Design review: a minibinder against an Eggerthella C_GCAxxG_C_C family protein

The starting design is a helical minibinder of 89 residues that sits against two stretches of its target, a C_GCAxxG_C_C family protein from Eggerthella (possibly a single domain of it). All structures and outcomes here come from computation, and no affinity has been measured.

Target sequence: MGDKAKEAVRLYAKGCTCAQSVLVPFADELGLDEDAALKLAEGYGGGFAATQEMCGAMVSATAIVSHRYSTGVPGDLEGRAVVFGKVRAALGEFEQKYHGVTCFDVLKGERPVPFKCAEKVKDAALIVEKMQKESDAATA

Starting design: QTLDEYFEEALELAEDTDQKDFYGDVIRTIEALVYNNDSDDEALEEVRELFKKAVKVMAMLEDDDDDVDLEVELMDIFAEILEILLKNQ

Predicted complex (target, then binder):
């Protein structure tokens, strides 16, 4: 456990946004090369282009969870309920530690500075990794 | 040790990391902010103590470069320094 989280932290230390840092370690699983994953995720940094809305690390975590567990079938309400349940669980775990899920709340109303969200990046990746390992174990 | 001595040591330690360009840029940015800062002596002493701690963490990372918790700690220290210096800009 933790290999994706280690990669996410190292990407953040190299200057990736929080969203890029969480998404890129999972790029192969998403069918994306690194360049595509970097480009896709960049704008969600700082809670959507520094507007401090939804936490960019958790946007990427949500995308990964959605991709892993979605049936990809429009209108599949039973399949959607599974995805929504897993996303809510991931957000709940993050919220329990940080007392919010927005960049604004996580940073307690302060503006972002470089490196400030290293632990949030680590935790978002860990939440996804743990979820995937637990679901894999349950179906083994 | 003075803050200038800590800057020099930190830049030397950064050269031995995979993040040398980014850490080097961050350290030089902090140095520039300190040099051009109107902050009071208390704020600059806090920055010096934090940078001392950062150098110790960087030295530990040289011995154990796979410790993600130390990397997070280092980034948290840099962020705290930047918050102090940027509030007075």
């Amino acid at each position: 456990m933790g290999d994706k989280a280690k990669e996410a932290v190292r990407l953040y230390a190299k200057g990736c946004t929080c969203a890029q840092s969480v998404l890129v370690p999972f790029a192969d699983e998403l069918g994306l090369d690194e360049d595509a994953a970097l480009k896709l995720a960049e704008g969600y940094g700082g809670g959507f282009a520094a507007t401090q809305e939804m936490c960019g690390a958790m946007v990427s975590a949500t995308a990964i969870v959605s991709h892993r567990y979605s049936t990809g079938v429009p209108g599949d309400l039973e399949g959607r309920a599974v995805v929504f349940g897993k996303v809510r669980a991931a957000l709940g775990e993050f919220e329990q530690k940080y007392h919010g899920v927005t960049c604004f709340d996580v940073l307690k109303g302060e503006r972002p500075v470089p490196f400030k969200c290293a632990e949030k990046v680590k935790d978002a990746a860990l939440i996804v990794e743990k979820m995937q390992k637990e679901s894999d174990a349950a179906t083994a | 040790q003075t803050l200038d001595e800590y800057f020099e040591e930190a830049l030397e330690l950064a050269e031995d990391t995979d993040q040398k360009d980014f850490y080097g840029d961050v350290i030089r940015t902090i140095e520039a902010l300190v040099y051009n800062n109107d902050s009071d002596d208390e704020a600059l002493e806090e920055v010096r103590e934090l940078f001392k701690k950062a150098v110790k963490v960087m030295a530990m990372l040289e011995d154990d470069d796979d410790d993600v918790d130390l990397e997070v700690e280092l980034m948290d220290i840099f962020a705290e320094i930047l918050e102090i210096l940027l509030k007075n800009q």

One stretch of the target runs from K6 to G15 and is mostly helical. The other is a loop carrying V113, P114 and F115, which leads into a helix with K116, A118, E119 and K122. The binder lays helix 4 across both, with V68, V72, M75, F78, A79 and L82 supplying nonpolar contacts, while F22, Y23 and V26 of its helix 2 gather at target F115. Binder D66, D69, E71 and E83 form salt bridges with the target's lysines and R10. Each round edits the working design, meaning the best one so far, and is judged against it.

Round 1. The edit is L82V, in helix 4, where the leucine rests on target P114. The resulting binder is predicted to be a looser binder of the target than the working design, and the edit is dropped. The variant has no reliable placement on the target, so its contacts cannot be read. Valine is shorter and less suited to a helix, and either property could be responsible.

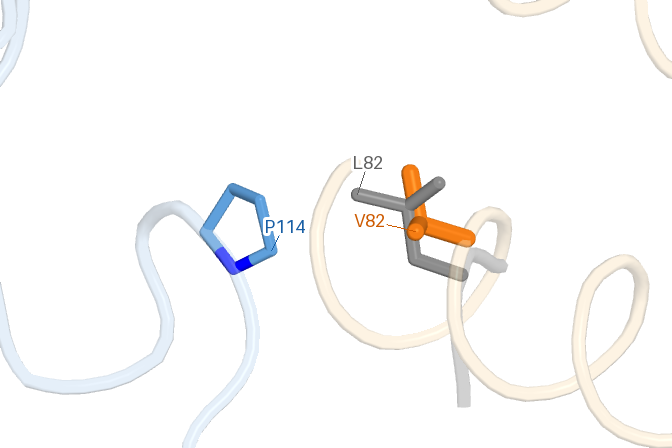
L82V beside target P114, with the old side chain in gray, the new one in orange and target residues in blue. The close-ups each come from a single predicted structure, whose polar contacts are dashed; the description keeps to bonds found in a majority of the models.

Round 2. M75P replaces a helix 4 methionine that lies against target Y12, A13, F115 and A118. The complex with this variant is predicted to hold together less tightly, so M75 stays. The binder's position on the target is uncertain. Proline lacks a backbone amide hydrogen and probably distorts the helix, besides removing a side chain that spans both target stretches.

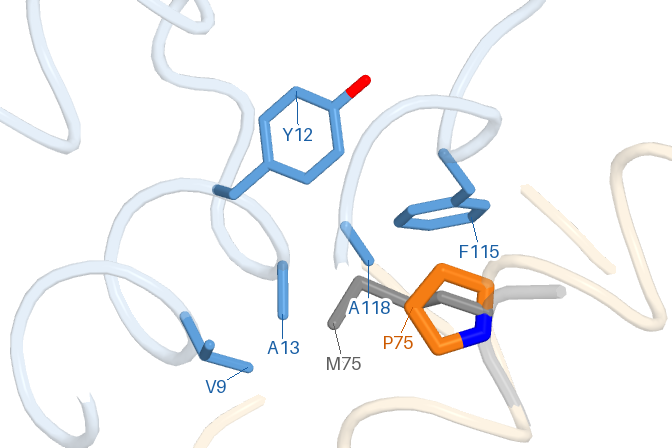
M75P, with the variant laid onto the earlier design's pose, among target V9, Y12, A13, F115 and A118.

Round 3. D66E lengthens a loop aspartate that forms salt bridges with target K6 and R10. Predicted recognition of the target is about equal to that of the working design, which keeps D66. The glutamate only grazes K6 and makes neither bridge, suggesting that these charge pairs contribute little.

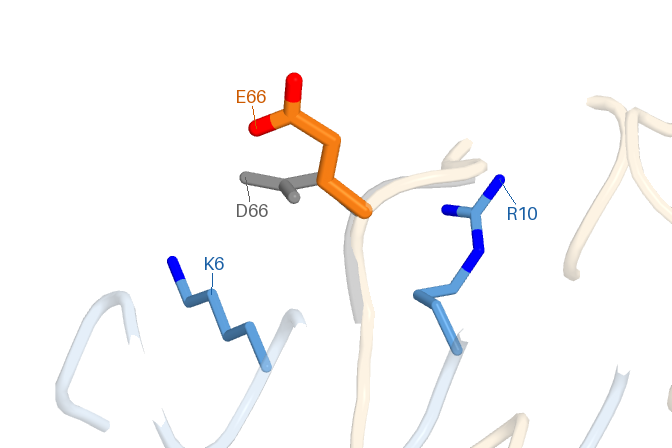
D66E near target K6 and R10.

Round 4. D18E alters a loop residue in light contact with target K14. The variant's predicted binding parallels the working design's, and the edit is not kept. Glutamate brushes K14 just as aspartate does, so the extra reach appears to add nothing.

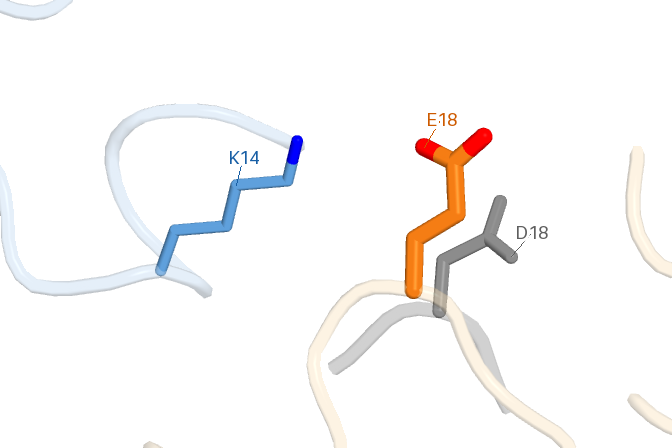
D18E near target K14.

Round 5. M75W puts tryptophan in place of the methionine that contacts target Y12, A13, F115 and A118. With it, predicted affinity falls, and M75 is retained. No dependable bound arrangement emerges. Taken with proline, this suggests that the site needs a flexible, helix-compatible side chain, and that a broad, rigid ring does not fit.

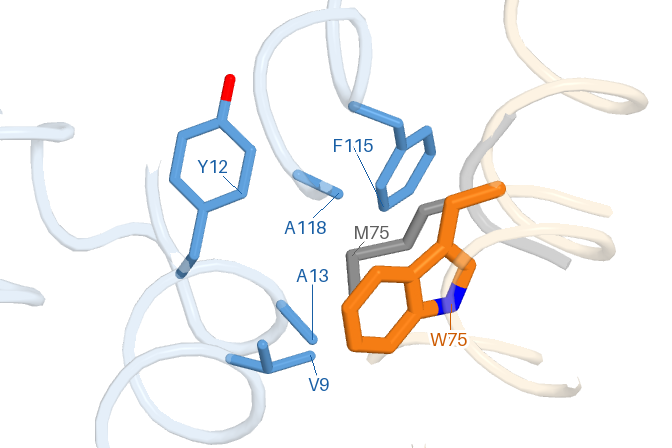
M75W among target V9, Y12, A13, F115 and A118.

Round 6. Y23F removes the hydroxyl from a helix 2 ring that sits against target A13 and F115. The result is predicted to be a tighter binder and becomes the working design. Phenylalanine keeps both contacts. Elsewhere, binder L82 picks up target V113 and binder F22 loses target A13. A plausible reason for the gain is that this nonpolar patch offers a hydroxyl little in exchange for the water it gives up.

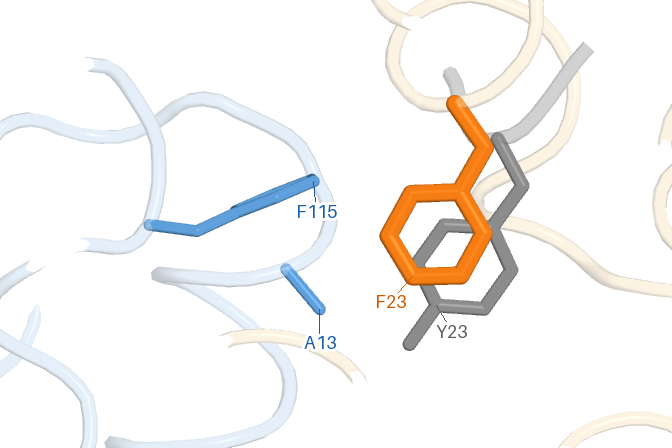
Y23F beside target A13 and F115.

Round 7. F22G removes the neighbouring side chain in helix 2, which touches target K14, G15 and F115. The complex is predicted to be tighter, and the edit is carried forward. Glycine makes only faint contact with target A13 and F115, while binder M75 loses target Y12 and binder A79 loses target F115. These losses do not explain the improvement. The ring may have crowded the interface, but that is conjecture.

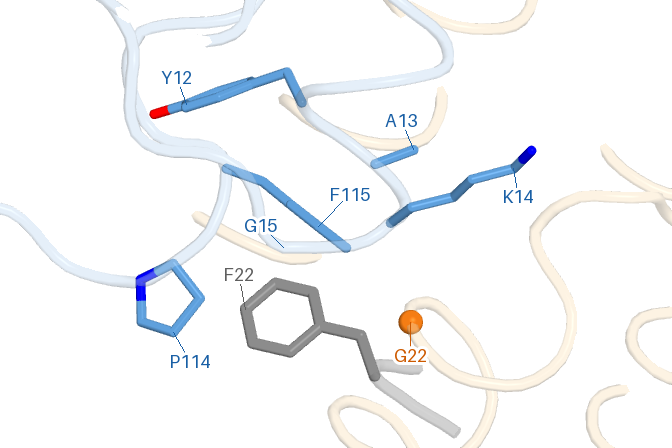
F22G near target A13, K14, G15 and F115.

Round 8. V72I enlarges a helix 4 valine that now contacts target V9, A118, E119 and K122. Predicted recognition improves, and I72 joins the working design. Isoleucine keeps V9, A118 and K122 but leaves E119, and binder M75 regains target Y12. The salt bridges from binder D66 to target K6 and from binder D69 to target K122 disappear. A better nonpolar fit between V9 and A118 may outweigh those charge pairs.

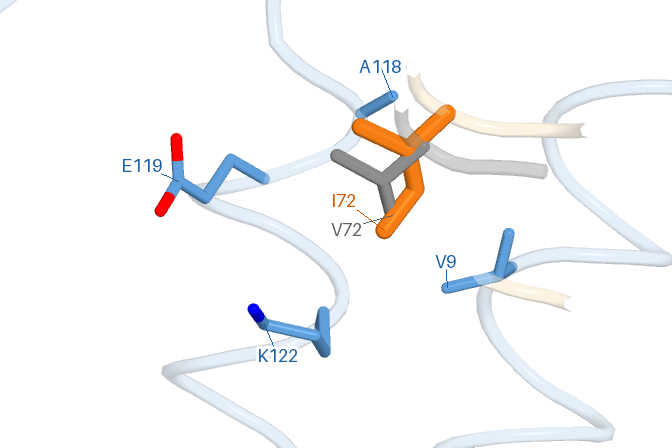
V72I among target V9, A118, E119 and K122.

Round 9. L86V shortens a leucine near the end of helix 4 that skims target V113. In the prediction, the variant performs on a par with the working design, so L86 stays. Valine has no lasting contact with the target, which suggests that the leucine's light touch matters little.

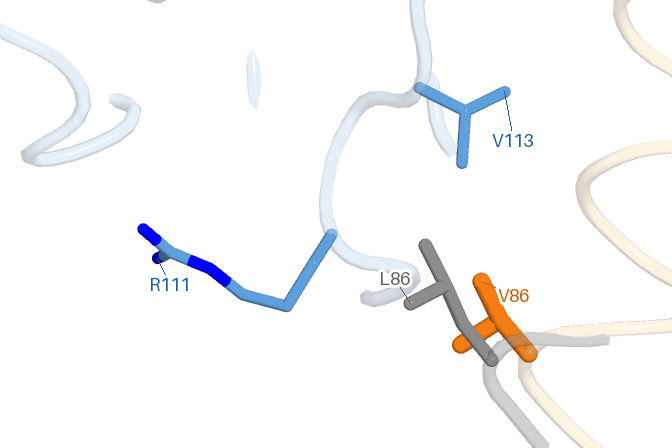
L86V near target R111 and V113.

Round 10. E9I replaces a helix 1 glutamate that makes no consistent contact with the target. Predicted affinity holds, and the edit is set aside. Isoleucine does not engage the target either, so the position is probably too remote to matter.

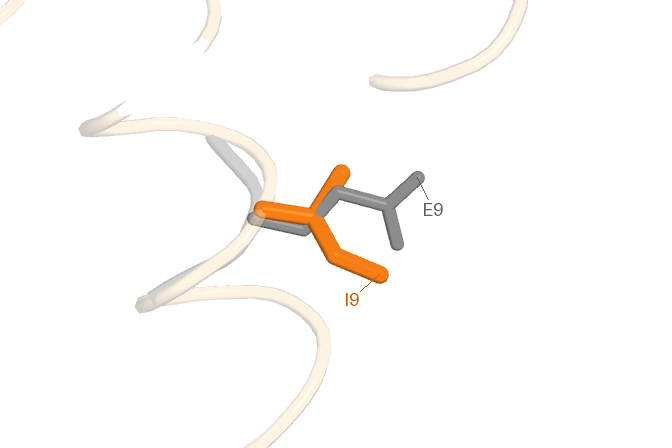
E9I, with no target residue close enough to be drawn.

Round 11. E83K reverses the charge of a helix 4 residue that lies against target V113 and K116 and forms a salt bridge with K116. The variant is predicted to be a looser binder, and E83 remains. Lysine does find a salt bridge, with target E110, but gives up both earlier partners, and binder L82 loses target V113. A positive charge near K116 may push the side chain away and unsettle the adjacent packing.

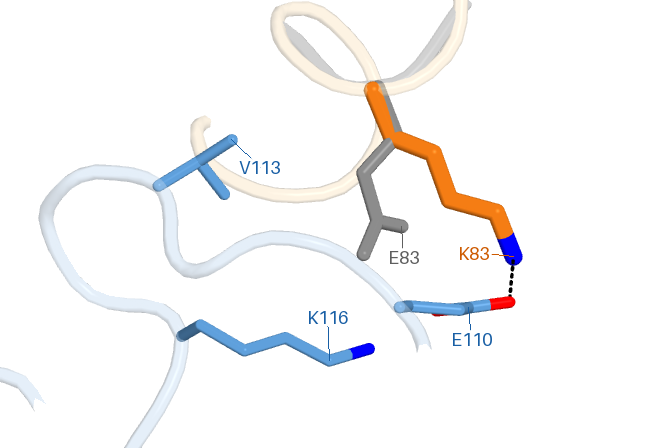
E83K among target E110, V113 and K116.

Round 12. F23Q swaps the ring against target A13 and F115 for a polar amide. The complex is predicted to be far less tight, so F23 is kept. Glutamine holds no steady contact with the target. Binder Q19 also loses target A13 and K14, and binder F78 loses target F115. The ring seems to anchor this whole region, consistent with a preference for phenylalanine over tyrosine, and for either over glutamine.

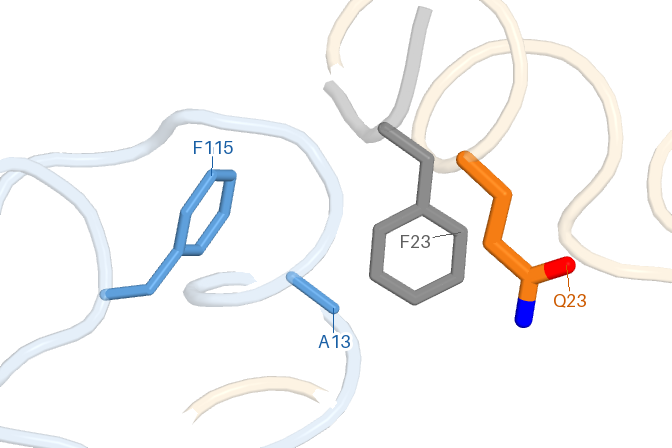
F23Q beside target A13 and F115.

Round 13. E71L replaces a helix 4 glutamate that forms a salt bridge with target R10. Predicted recognition is better than in the working design, and the edit is adopted. Leucine makes only glancing contact with target V9, R10 and A13, too little to account clearly for the gain. It may be that an uncharged, helix-favoring residue costs less to shield from water beside this partly nonpolar surface.

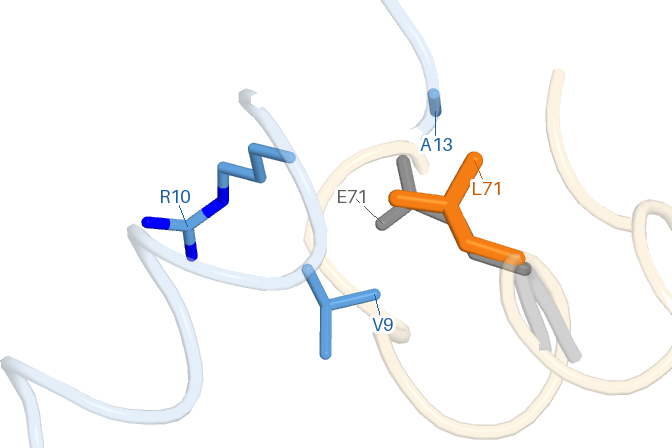
E71L near target V9, R10 and A13.

Round 14. A79G removes a helix 4 methyl group that sits against target F115 and K116. The variant is predicted to underperform the working design, which keeps A79. Glycine only brushes the target from V113 to K116, and binder E83 loses its packing against target V113 and K116. The methyl probably fills a close-fitting space, and glycine may also loosen the helix.

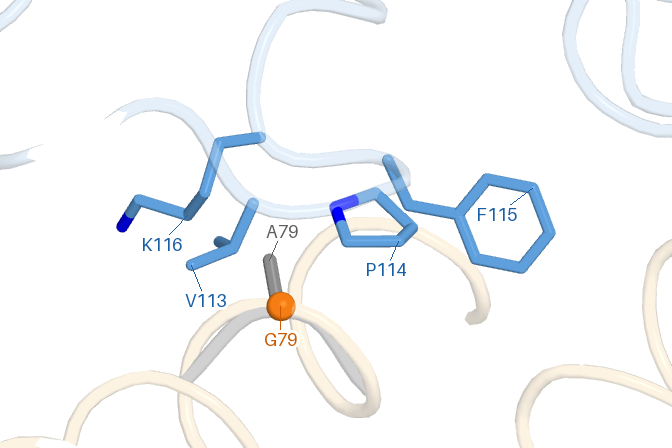
A79G beside target V113, P114, F115 and K116.

Round 15. E83T shortens and neutralizes the glutamate that contacts target V113, pairs with target K116 and lies near the like charge of target E110. Predicted affinity is about unchanged, and E83 stays. Threonine touches all three only lightly. Losing the bridge may be offset by relief from E110, so the cost of lysine more likely comes from its positive charge or length than from the missing bridge alone.

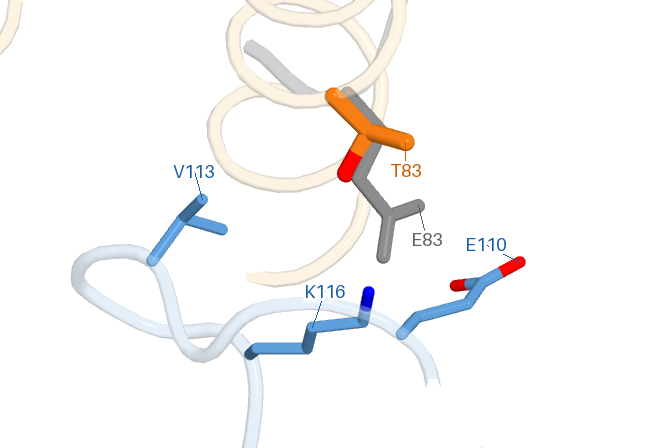
E83T among target E110, V113 and K116.

Round 16. L86V is tried again, now in a design that includes L71, where L86 skims target R111 and V113. The variant is predicted to be about as tight a binder as the working design and is not kept. Valine again lacks steady contact, supporting the view that this position is peripheral.

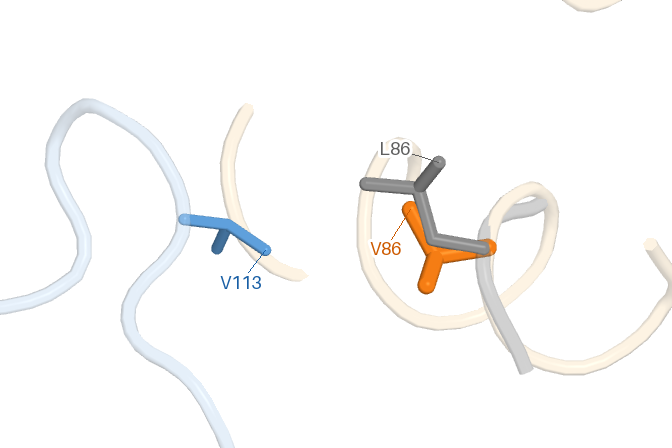
L86V near target V113.

Round 17. D76T changes a helix 4 aspartate in marginal contact with target F115, K116 and A118. The complex is predicted to be about as tight as before, so D76 remains. Threonine makes no persistent target contact, and the aspartate's contacts therefore look dispensable.

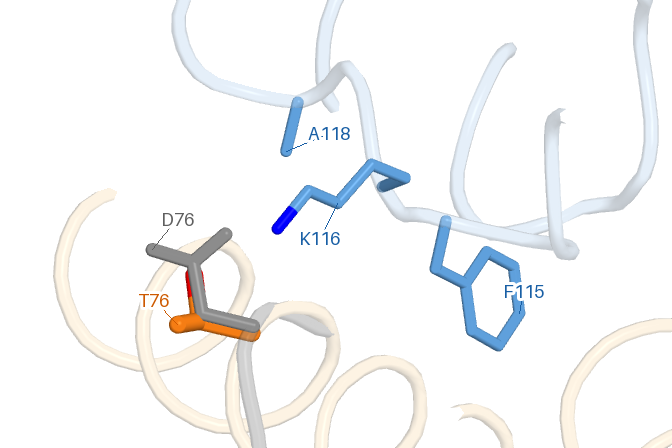
D76T near target F115, K116 and A118.

Round 18. D76N neutralizes the same aspartate, at the fringe of target F115, K116 and A118, while preserving its shape. Predicted recognition matches that of the working design, which is left unchanged. Asparagine grazes target F115, A118 and E119. With both neutral replacements tolerated, the charge here appears unimportant.

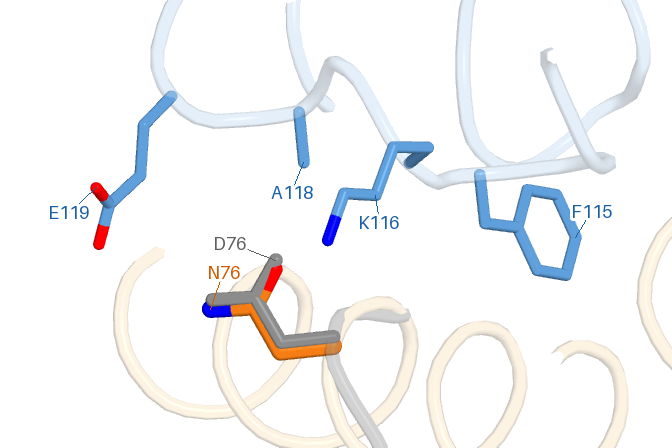
D76N near target F115, K116, A118 and E119.

Round 19. Q1N shortens the binder's first residue, which has no regular contact with the target. Predicted binding is level with the working design's, and Q1 is kept. Asparagine makes no steady contact either, as would be expected at a terminus outside the interface.

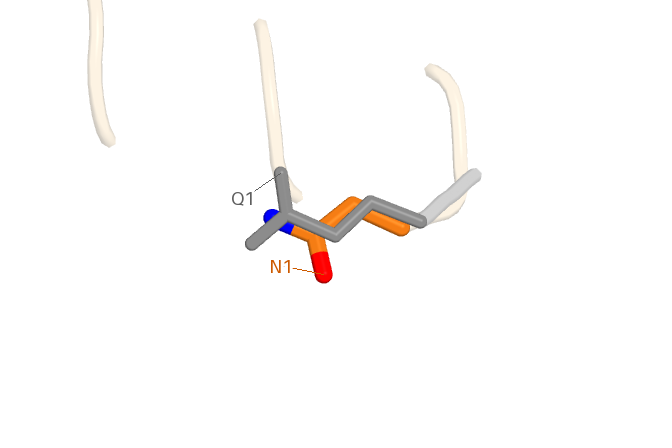
Q1N, with no target residue close enough to be drawn.

The best design overall is the working design from round 13, carrying F22G/Y23F/E71L/V72I. It is predicted to bind far better than the start, and its interface is modelled with confidence.

Final design: QTLDEYFEEALELAEDTDQKDGFGDVIRTIEALVYNNDSDDEALEEVRELFKKAVKVMAMLEDDDDDVDLLIELMDIFAEILEILLKNQ

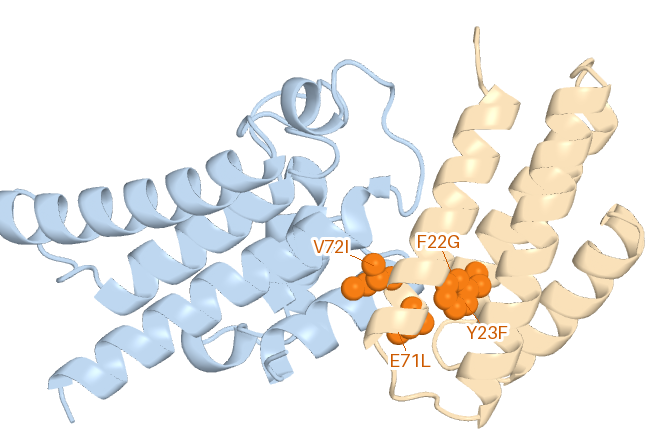
The whole final complex, with the target in pale blue, the binder in pale orange and the side chains that differ from the start as orange spheres.

The predictions favor a binder that covers the target's nonpolar surface at V9, Y12, A13, V113, P114, F115 and A118 with closely fitted side chains. On the binder, that means phenylalanine at 23 against target A13 and F115, flexible methionine at 75 between the two target stretches, and isoleucine at 72 against target V9 and A118. It also means alanine at 79 and leucine at 82 along the target loop. Binder Q19, V26, V68 and F78 complete the contact surface but are untested. Glycine is preferred to phenylalanine at 22, and leucine to glutamate at 71, for reasons the contacts leave open.

Salt bridges appear secondary, since those from binder 66, 69, 71 and 83 can each be lost with no net predicted penalty. Binder positions 1, 9, 18, 76 and 86 are indifferent to the edits tried. The predictions argue most strongly against a polar side chain such as glutamine at 23, and also against proline or tryptophan at 75, glycine at 79, valine at 82 and lysine at 83.